# A nanobody against a bacterial DUF2017 domain-containing protein

Our target is a bacterial DUF2017 domain-containing protein: MIPFVRRADGVHLGMSSGERGVLTSLTEQLQQVLDGDLSSDPVAARMFPDAYRDDPDASAEFRRWTESDLVAQKTTNASTVHAWLTGARDGAFTSEDEQAWLRCLTDLRLTIADRLGIVDAATEAQSYGADTGVGLRDVYDWLGYVQEHLVETLTSAR

And here is the nanobody we start from: QVQLQESGGGLVQPGGSLRLSCIASGRTSRINVMGWFRQVPGKERTFVSGIDIHGGNTYYVNSVKGRFTISRDRAKNTVYLQMNSLKPEDTAVYYCAADSWLLLRTYWGQGTQVTVSS

Co-folded model of the target and the binder:
């Protein structure tokens, strides 16, 4: 499947309705993760690594302030991608659309990588949690393909 | 909120068959996987079988491969477990489960008893 297509007026979304359905589900869940209590979610370390460096004396307040700005940015990116997936936006990508897609795909892959680690680490879990990753590795690999294809499409000759 | 309703359990002789059903209702758009676990009294729930509701890929614990088949009816948000060649060690309460890939949340049914006894 060709997820992005370069035309005369720019890059267009090409995904099938089934593929759009998967990503719609994922972007909606990402928005809920971002709206939730990130301090209790292990994904925060993957999404905000730079916020955990630097000055220990100013750290906690600076980290919270920095994370709030980044959360808003990531939420906006997810909303843009969702709009494309549901047909609220169409046509050619603007530069802002391209960046929102690149960043949202990265956020999705980081979130999935965290959840795959939780699933693997919980292999002896007592509940469905040991198998919450059913199909998730396939989705992770597919999103890797989607992101590589977007980068190739954006960086190829006009 | 997702609600899961199992049916199809019962008493069967060794070598017999049963078909379990699980209907999902509520906010099912967030469900990515459905499956079955089973629990023997005094022991932890264990995975039996699962299905990715988008791609239809199926997964089984080794002890049931070739005997159990998981399937889905996409239009009805229903998952089935066809259990053939049942053995006494398959006796358990079978729970339907549903999960979202990113939300760290699992939904469970109330369970249905399967008893394999001569």
């Amino acid at each position: 499947m060709i997820p992005f297509v370069r035309r005369a007026d720019g890059v267009h979304l090409g995904m099938s309705s089934g593929e759009r359905g998967v990503l719609t589900s994922l972007t909606e869940q990402l928005q809920q993760v971002l709206d939730g209590d990130l301090s209790s979610d292990p994904v925060a370390a993957r999404m905000f690594p730079d916020a955990y460096r630097d000055d220990p004396d100013a750290s906690a307040e600076f980290r919270r302030w920095t994370e709030s700005d980044l959360v808003a940015q990531k939420t906006t990116n997810a909303s843009t991608v969702h709009a494309w997936l549901t047909g609220a936006r169409d046509g050619a990508f603007t530069s802002e659309d391209e960046q929102a897609w690149l960043r949202c795909l990265t956020d999705l892959r980081l979130t999935i990588a965290d959840r795959l680690g939780i699933v693997d680490a919980a292999t002896e879990a007592q509940s469905y949690g040991a198998d919450t990753g059913v199909g998730l590795r396939d989705v992770y690999d597919w999103l890797g393909y989607v992101q590589e294809h977007l980068v190739e499409t954006l960086t190829s000759a006009r | 909120q997702v609600q899961l309703q199992e049916s199809g359990g019962g008493l069967v002789q060794p070598g017999g068959s049963l078909r379990l059903s699980c209907i999902a209702s509520g906010r099912t758009s967030r469900i990515n996987v459905m499956g079955w676990f089973r629990q023997v009294p005094g022991k932890e729930r264990t995975f039996v079988s699962g299905i990715d509701i988008h791609g239809g890929n199926t997964y089984y614990v080794n002890s049931v491969k070739g005997r159990f088949t998981i399937s889905r009816d996409r239009a009805k948000n229903t998952v089935y477990l066809q259990m053939n060649s049942l053995k006494p060690e398959d006796t358990a309460v079978y729970y339907c489960a549903a999960d979202s890939w990113l939300l760290l949340r699992t939904y469970w049914g109330q369970g249905t008893q399967v008893t394999v006894s001569s």

The site combines helical residues, among them the target's S25, L26, Q29, Q32, T111, I112, R115 and V139, with a loop carrying T132, V134 and G135. All three of the nanobody's CDR loops reach it.

Every structure and binding effect you will meet comes from computation, with nothing measured. We number each chain sequentially, without an antibody scheme. Each mutant makes one substitution in the nanobody and is compared with the parent, the best design so far.

## 1. L104→S

The predicted affinity with L104→S roughly equals the parent's. This CDR3 leucine rests against the target's R115, which serine only grazes. That packing seems dispensable, and we keep the parent.

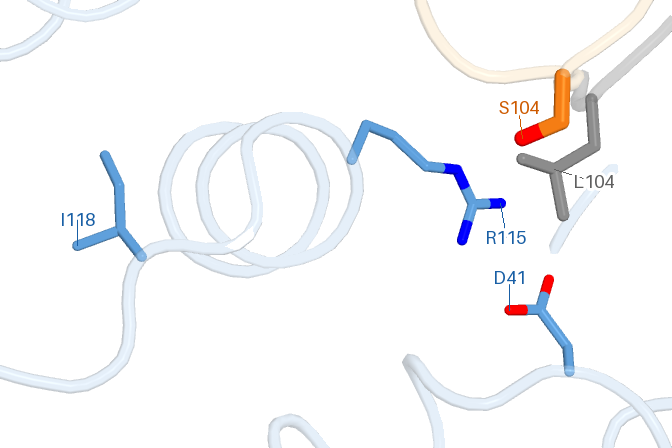
L104→S near the target's D41, R115 and I118, with the old side chain gray, the new one orange and target residues blue. The close-ups each come from a single predicted structure, whose polar contacts are dashed; some don't hold up in repeat predictions, and the text doesn't count them.

## 2. L102→W

The L102→W mutant shows greatly reduced predicted binding. This CDR3 leucine nestles among the target's L26, Q29, T111 and I112, and its backbone hydrogen-bonds to Q29 and R115. With tryptophan, no reliable pose emerges, probably because the rings are too bulky for that pocket. Leucine stays.

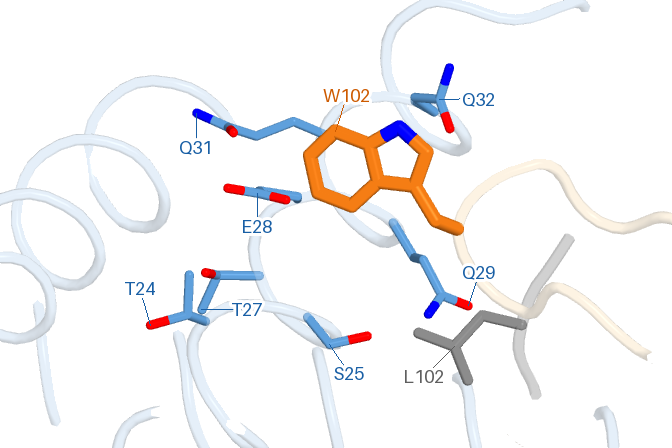
L102→W laid onto the parent's pose, with the target's T24, S25, T27, E28, Q29, Q31 and Q32.

## 3. R30→K

For R30→K, we see no real departure from the parent's computed affinity. In CDR1, arginine hydrogen-bonds to the target's Q32, whereas lysine simply leans on it. That bond apparently adds little, and the parent stands.

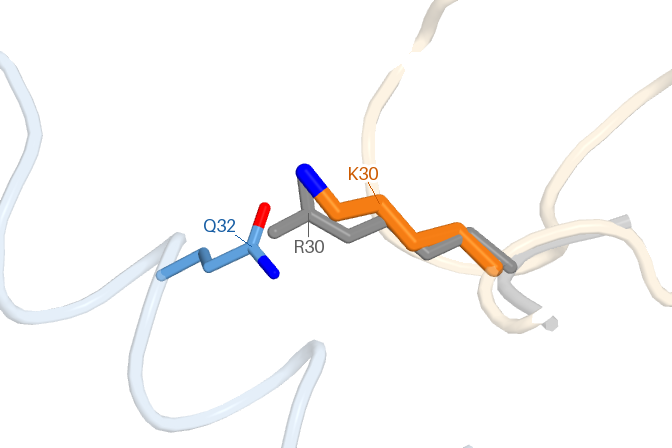
R30→K beside the target's Q32.

## 4. S29→Q

The S29→Q mutant is predicted to perform on par with the parent. Either side chain at this CDR1 position only brushes the target's S25, so the longer amide seems to find no useful partner. We retain serine.

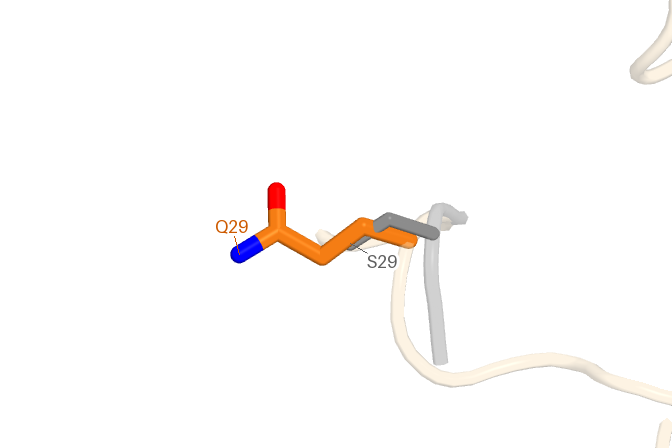
S29→Q, with no target residue close enough to draw.

## 5. W101→L

The modelled affinity with W101→L trails the parent's by a wide margin. This CDR3 tryptophan lies against the target's G135, L136 and V139 and hydrogen-bonds to the backbone of V134. Leucine gives no dependable pose, which suggests that hydrophobicity alone is not enough here. We keep tryptophan.

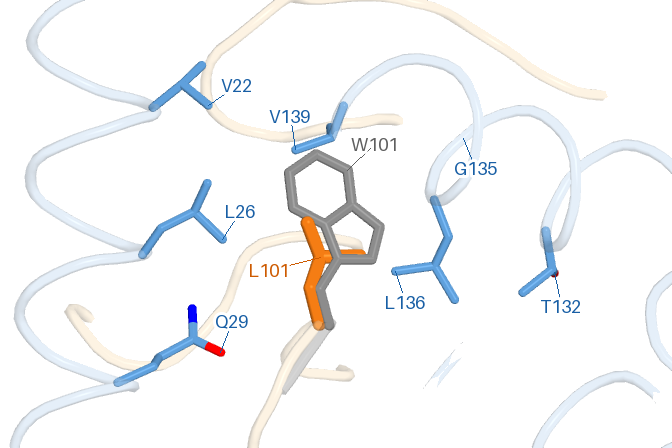
W101→L with the target's V22, L26, Q29, T132, G135, L136 and V139.

## 6. R30→I

The R30→I mutant shows greatly improved predicted binding. Arginine's bond to the target's Q32 gives way to isoleucine packing against the target's Q29, with a backbone hydrogen bond to that same residue. Next door, the nanobody's S29 gains hydrogen bonds to the target's S25 and E28, although its Y59, in CDR2, loses one to the target's D138.

A compact, branched side chain may let CDR1 settle against the helix in a way that long, charged arginine and lysine do not. This mutant becomes the parent.

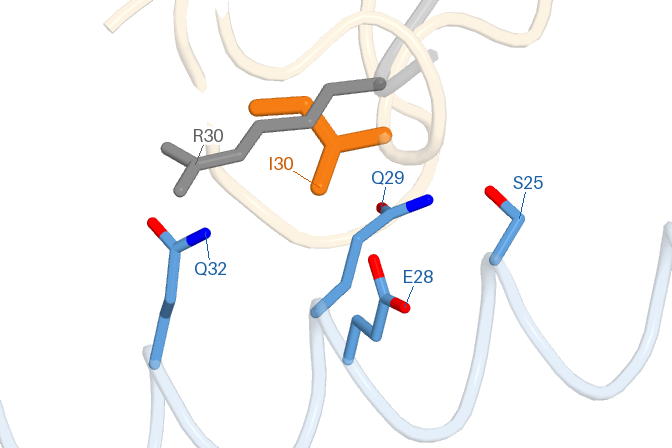
R30→I with the target's S25, E28, Q29 and Q32.

## 7. D99→I

With D99→I, computed affinity improves on the parent's. In the current parent, this CDR3 aspartate hardly reaches the target's T132, while isoleucine packs against both T132 and V134. The nanobody's F47, H54 and Y59 also gain contacts with the target's V134, G21 and G135, respectively. A hydrocarbon presumably suits the loop's methyl groups better than a charge does. We carry I99 forward.

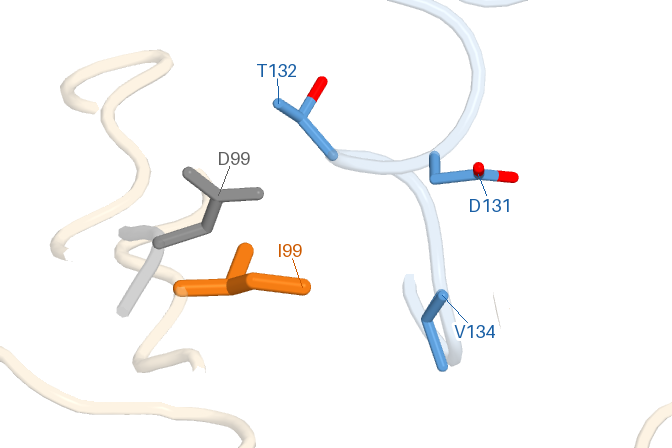
D99→I with the target's D131, T132 and V134.

## 8. L104→G

The L104→G mutant is expected to perform about as well as the parent. Glycine gives up leucine's packing against the target's R115 and only skims R115 and T132. As with serine, the loss seems to cost little. The parent is unchanged.

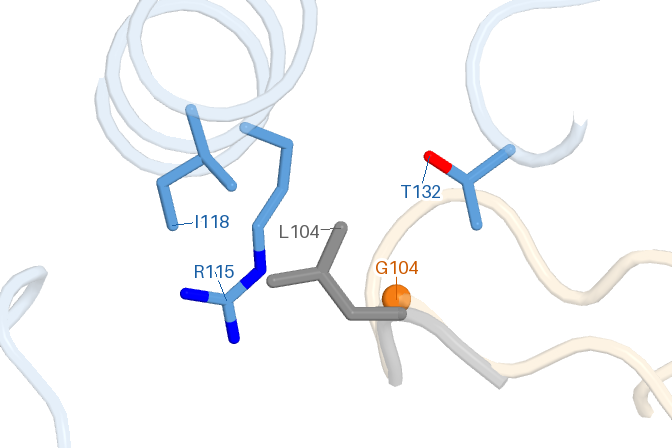
L104→G with the target's R115, I118 and T132.

## 9. W101→F

The predicted affinity with W101→F about matches the parent's. Phenylalanine cannot donate tryptophan's hydrogen bond to the target's V134, but it packs against V134, G135, L136 and V139 and preserves a backbone bond to Q29. Set this beside leucine, and we can infer that the flat aromatic ring matters more than the side-chain hydrogen bond. We continue with tryptophan.

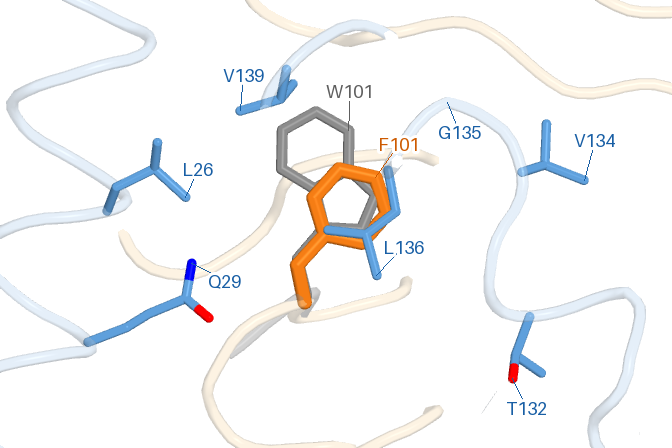
W101→F with the target's L26, Q29, T132, V134, G135, L136 and V139.

## 10. S29→G

The S29→G mutant shows essentially unchanged predicted binding. Glycine loses serine's hydrogen bond to the target's E28 but holds the backbone bond to S25. The side-chain bond looks optional, perhaps because water serves glutamate equally well. Serine remains.

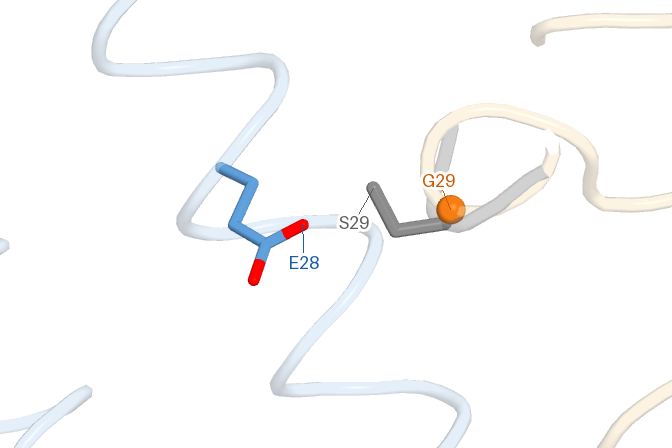
S29→G beside the target's E28.

## 11. W101→V

For W101→V, computed affinity declines steeply from the parent's. Valine touches the target's R115 and L136, but tryptophan's hydrogen bonds are gone and the pose shifts. The nanobody's N32 lets go of the target's S25, and its V33 and F47 leave the target's V134. Valine is probably too small to stand in for a ring, and we set it aside.

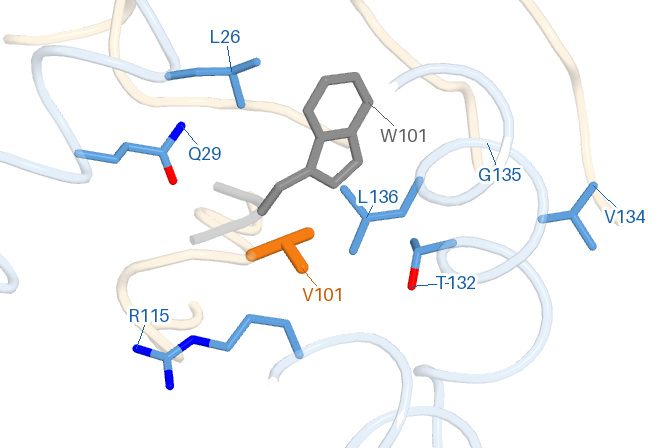
W101→V with the target's L26, Q29, R115, T132, V134, G135 and L136.

## 12. L102→I

The L102→I mutant is predicted to outperform the parent. Isoleucine keeps the packing against the target's L26, Q29, T111 and I112 and both backbone bonds, while dropping a contact the parent makes with the target's L30. Elsewhere, the nanobody's R27 gains a hydrogen bond to the target's Q32, and its L104 reaches the target's T132.

The pocket contacts alone don't explain the gain; branching nearer the backbone may seat the loop better. This is our new parent.

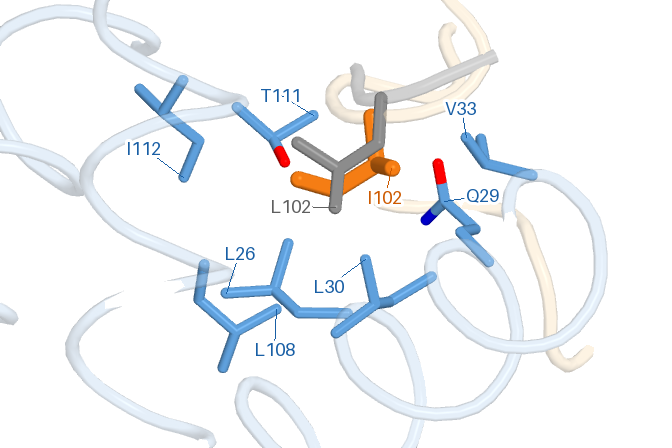
L102→I with the target's L26, Q29, L30, V33, L108, T111 and I112.

## 13. I99→L

The modelled affinity with I99→L falls short of the parent's. Both isomers pack against the target's T132 and V134. But with leucine, the nanobody's W101 loses its backbone bond to the target's Q29, and its L104 leaves the target's T132. So the branch point may shape the rest of CDR3. Isoleucine stays.

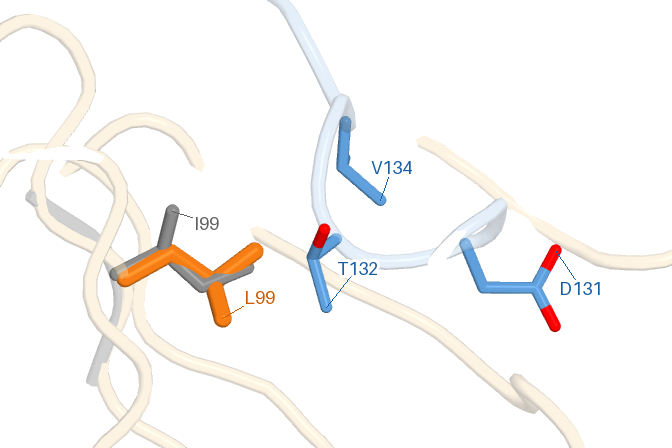
I99→L with the target's D131, T132 and V134.

## 14. W101→M

The W101→M mutant shows much weaker predicted binding. Of tryptophan's partners on the target, methionine keeps only L136, and it meets V119 and G133 in a shifted pose. In CDR1, I30 and N32 lose their bonds to the target's Q29, and N32 also loses the one to S25. A flexible chain apparently cannot anchor the nanobody as a ring does, so we keep the parent.

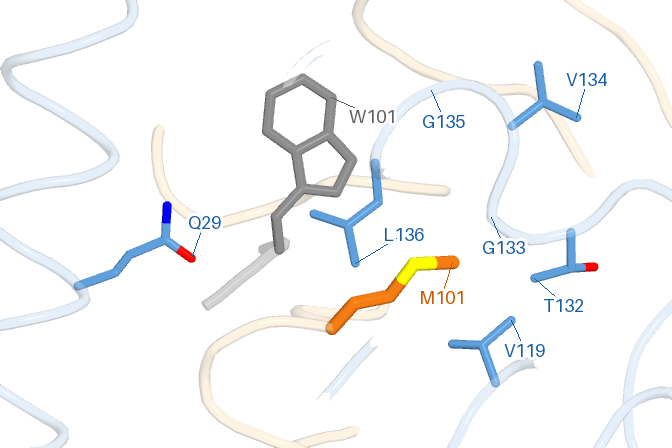
W101→M with the target's Q29, V119, T132, G133, V134, G135 and L136.

## 15. I99→R

With I99→R, computed affinity drops far below the parent's. Arginine still touches the target's T132 and even hydrogen-bonds to its backbone, but it abandons V134. The nanobody's R27, H54 and Y59 lose contacts too. A long, charged side chain seems a poor fit for this small nonpolar patch, and we retain isoleucine.

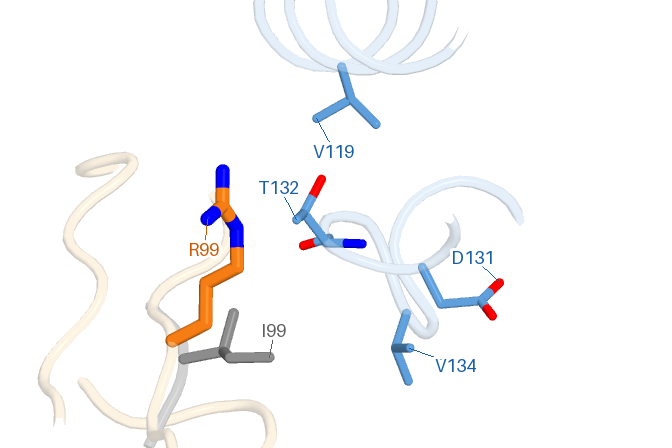
I99→R with the target's V119, D131, T132 and V134.

## 16. S100→T

The S100→T mutant is expected to perform much like the parent. At this CDR3 position, both residues make only glancing contact with the target's Q29, so the extra methyl likely has little to do. The parent stands.

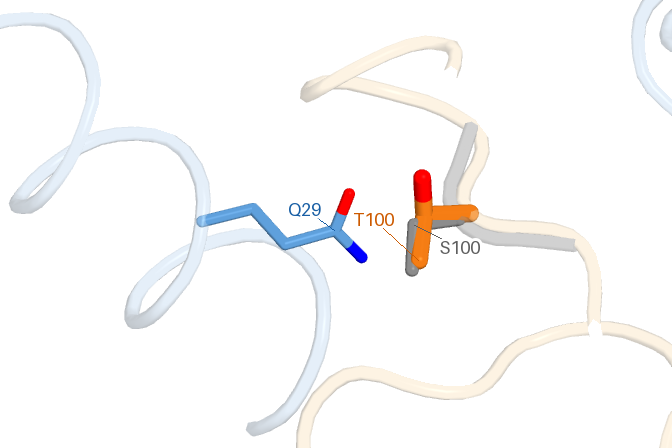
S100→T beside the target's Q29.

## What this target wants

Our best design carries R30→I/D99→I/L102→I. Its modelled interface is confident, and it is predicted to bind far better than the starting nanobody.

Here is its sequence: QVQLQESGGGLVQPGGSLRLSCIASGRTSIINVMGWFRQVPGKERTFVSGIDIHGGNTYYVNSVKGRFTISRDRAKNTVYLQMNSLKPEDTAVYYCAAISWILLRTYWGQGTQVTVSS

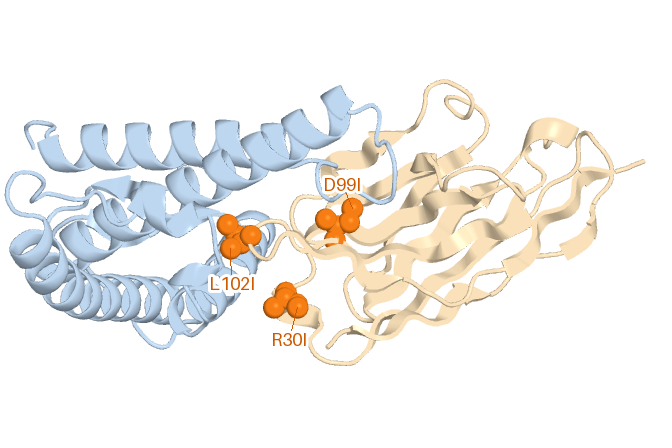
The whole final complex, with the target pale blue, the nanobody pale orange and the side chains that differ from the start as orange spheres.

So what do the predictions favor? CDR3 carries the core of the interface. At position 101, they favor an aromatic ring, tryptophan or phenylalanine, over the target's G135, L136 and V139. At 102, they favor a medium-sized aliphatic side chain in the pocket formed by the target's L26, Q29, T111 and I112, with isoleucine ahead of leucine. At 99, isoleucine is the best of those tried against the target's T132 and V134.

In CDR1, they favor isoleucine at 30, with the backbone bonded to the target's Q29. The nanobody's positions 29, 100 and 104 tolerate the substitutions tried, and several side-chain hydrogen bonds appear expendable.

And what should you avoid? The predictions weigh against leucine, valine or methionine at 101, tryptophan's bulk at 102, and charged side chains at 30 and 99. Even swapping isomers at 99 or 102 changes predicted binding, so match the shape of a side chain as well as its hydrophobicity.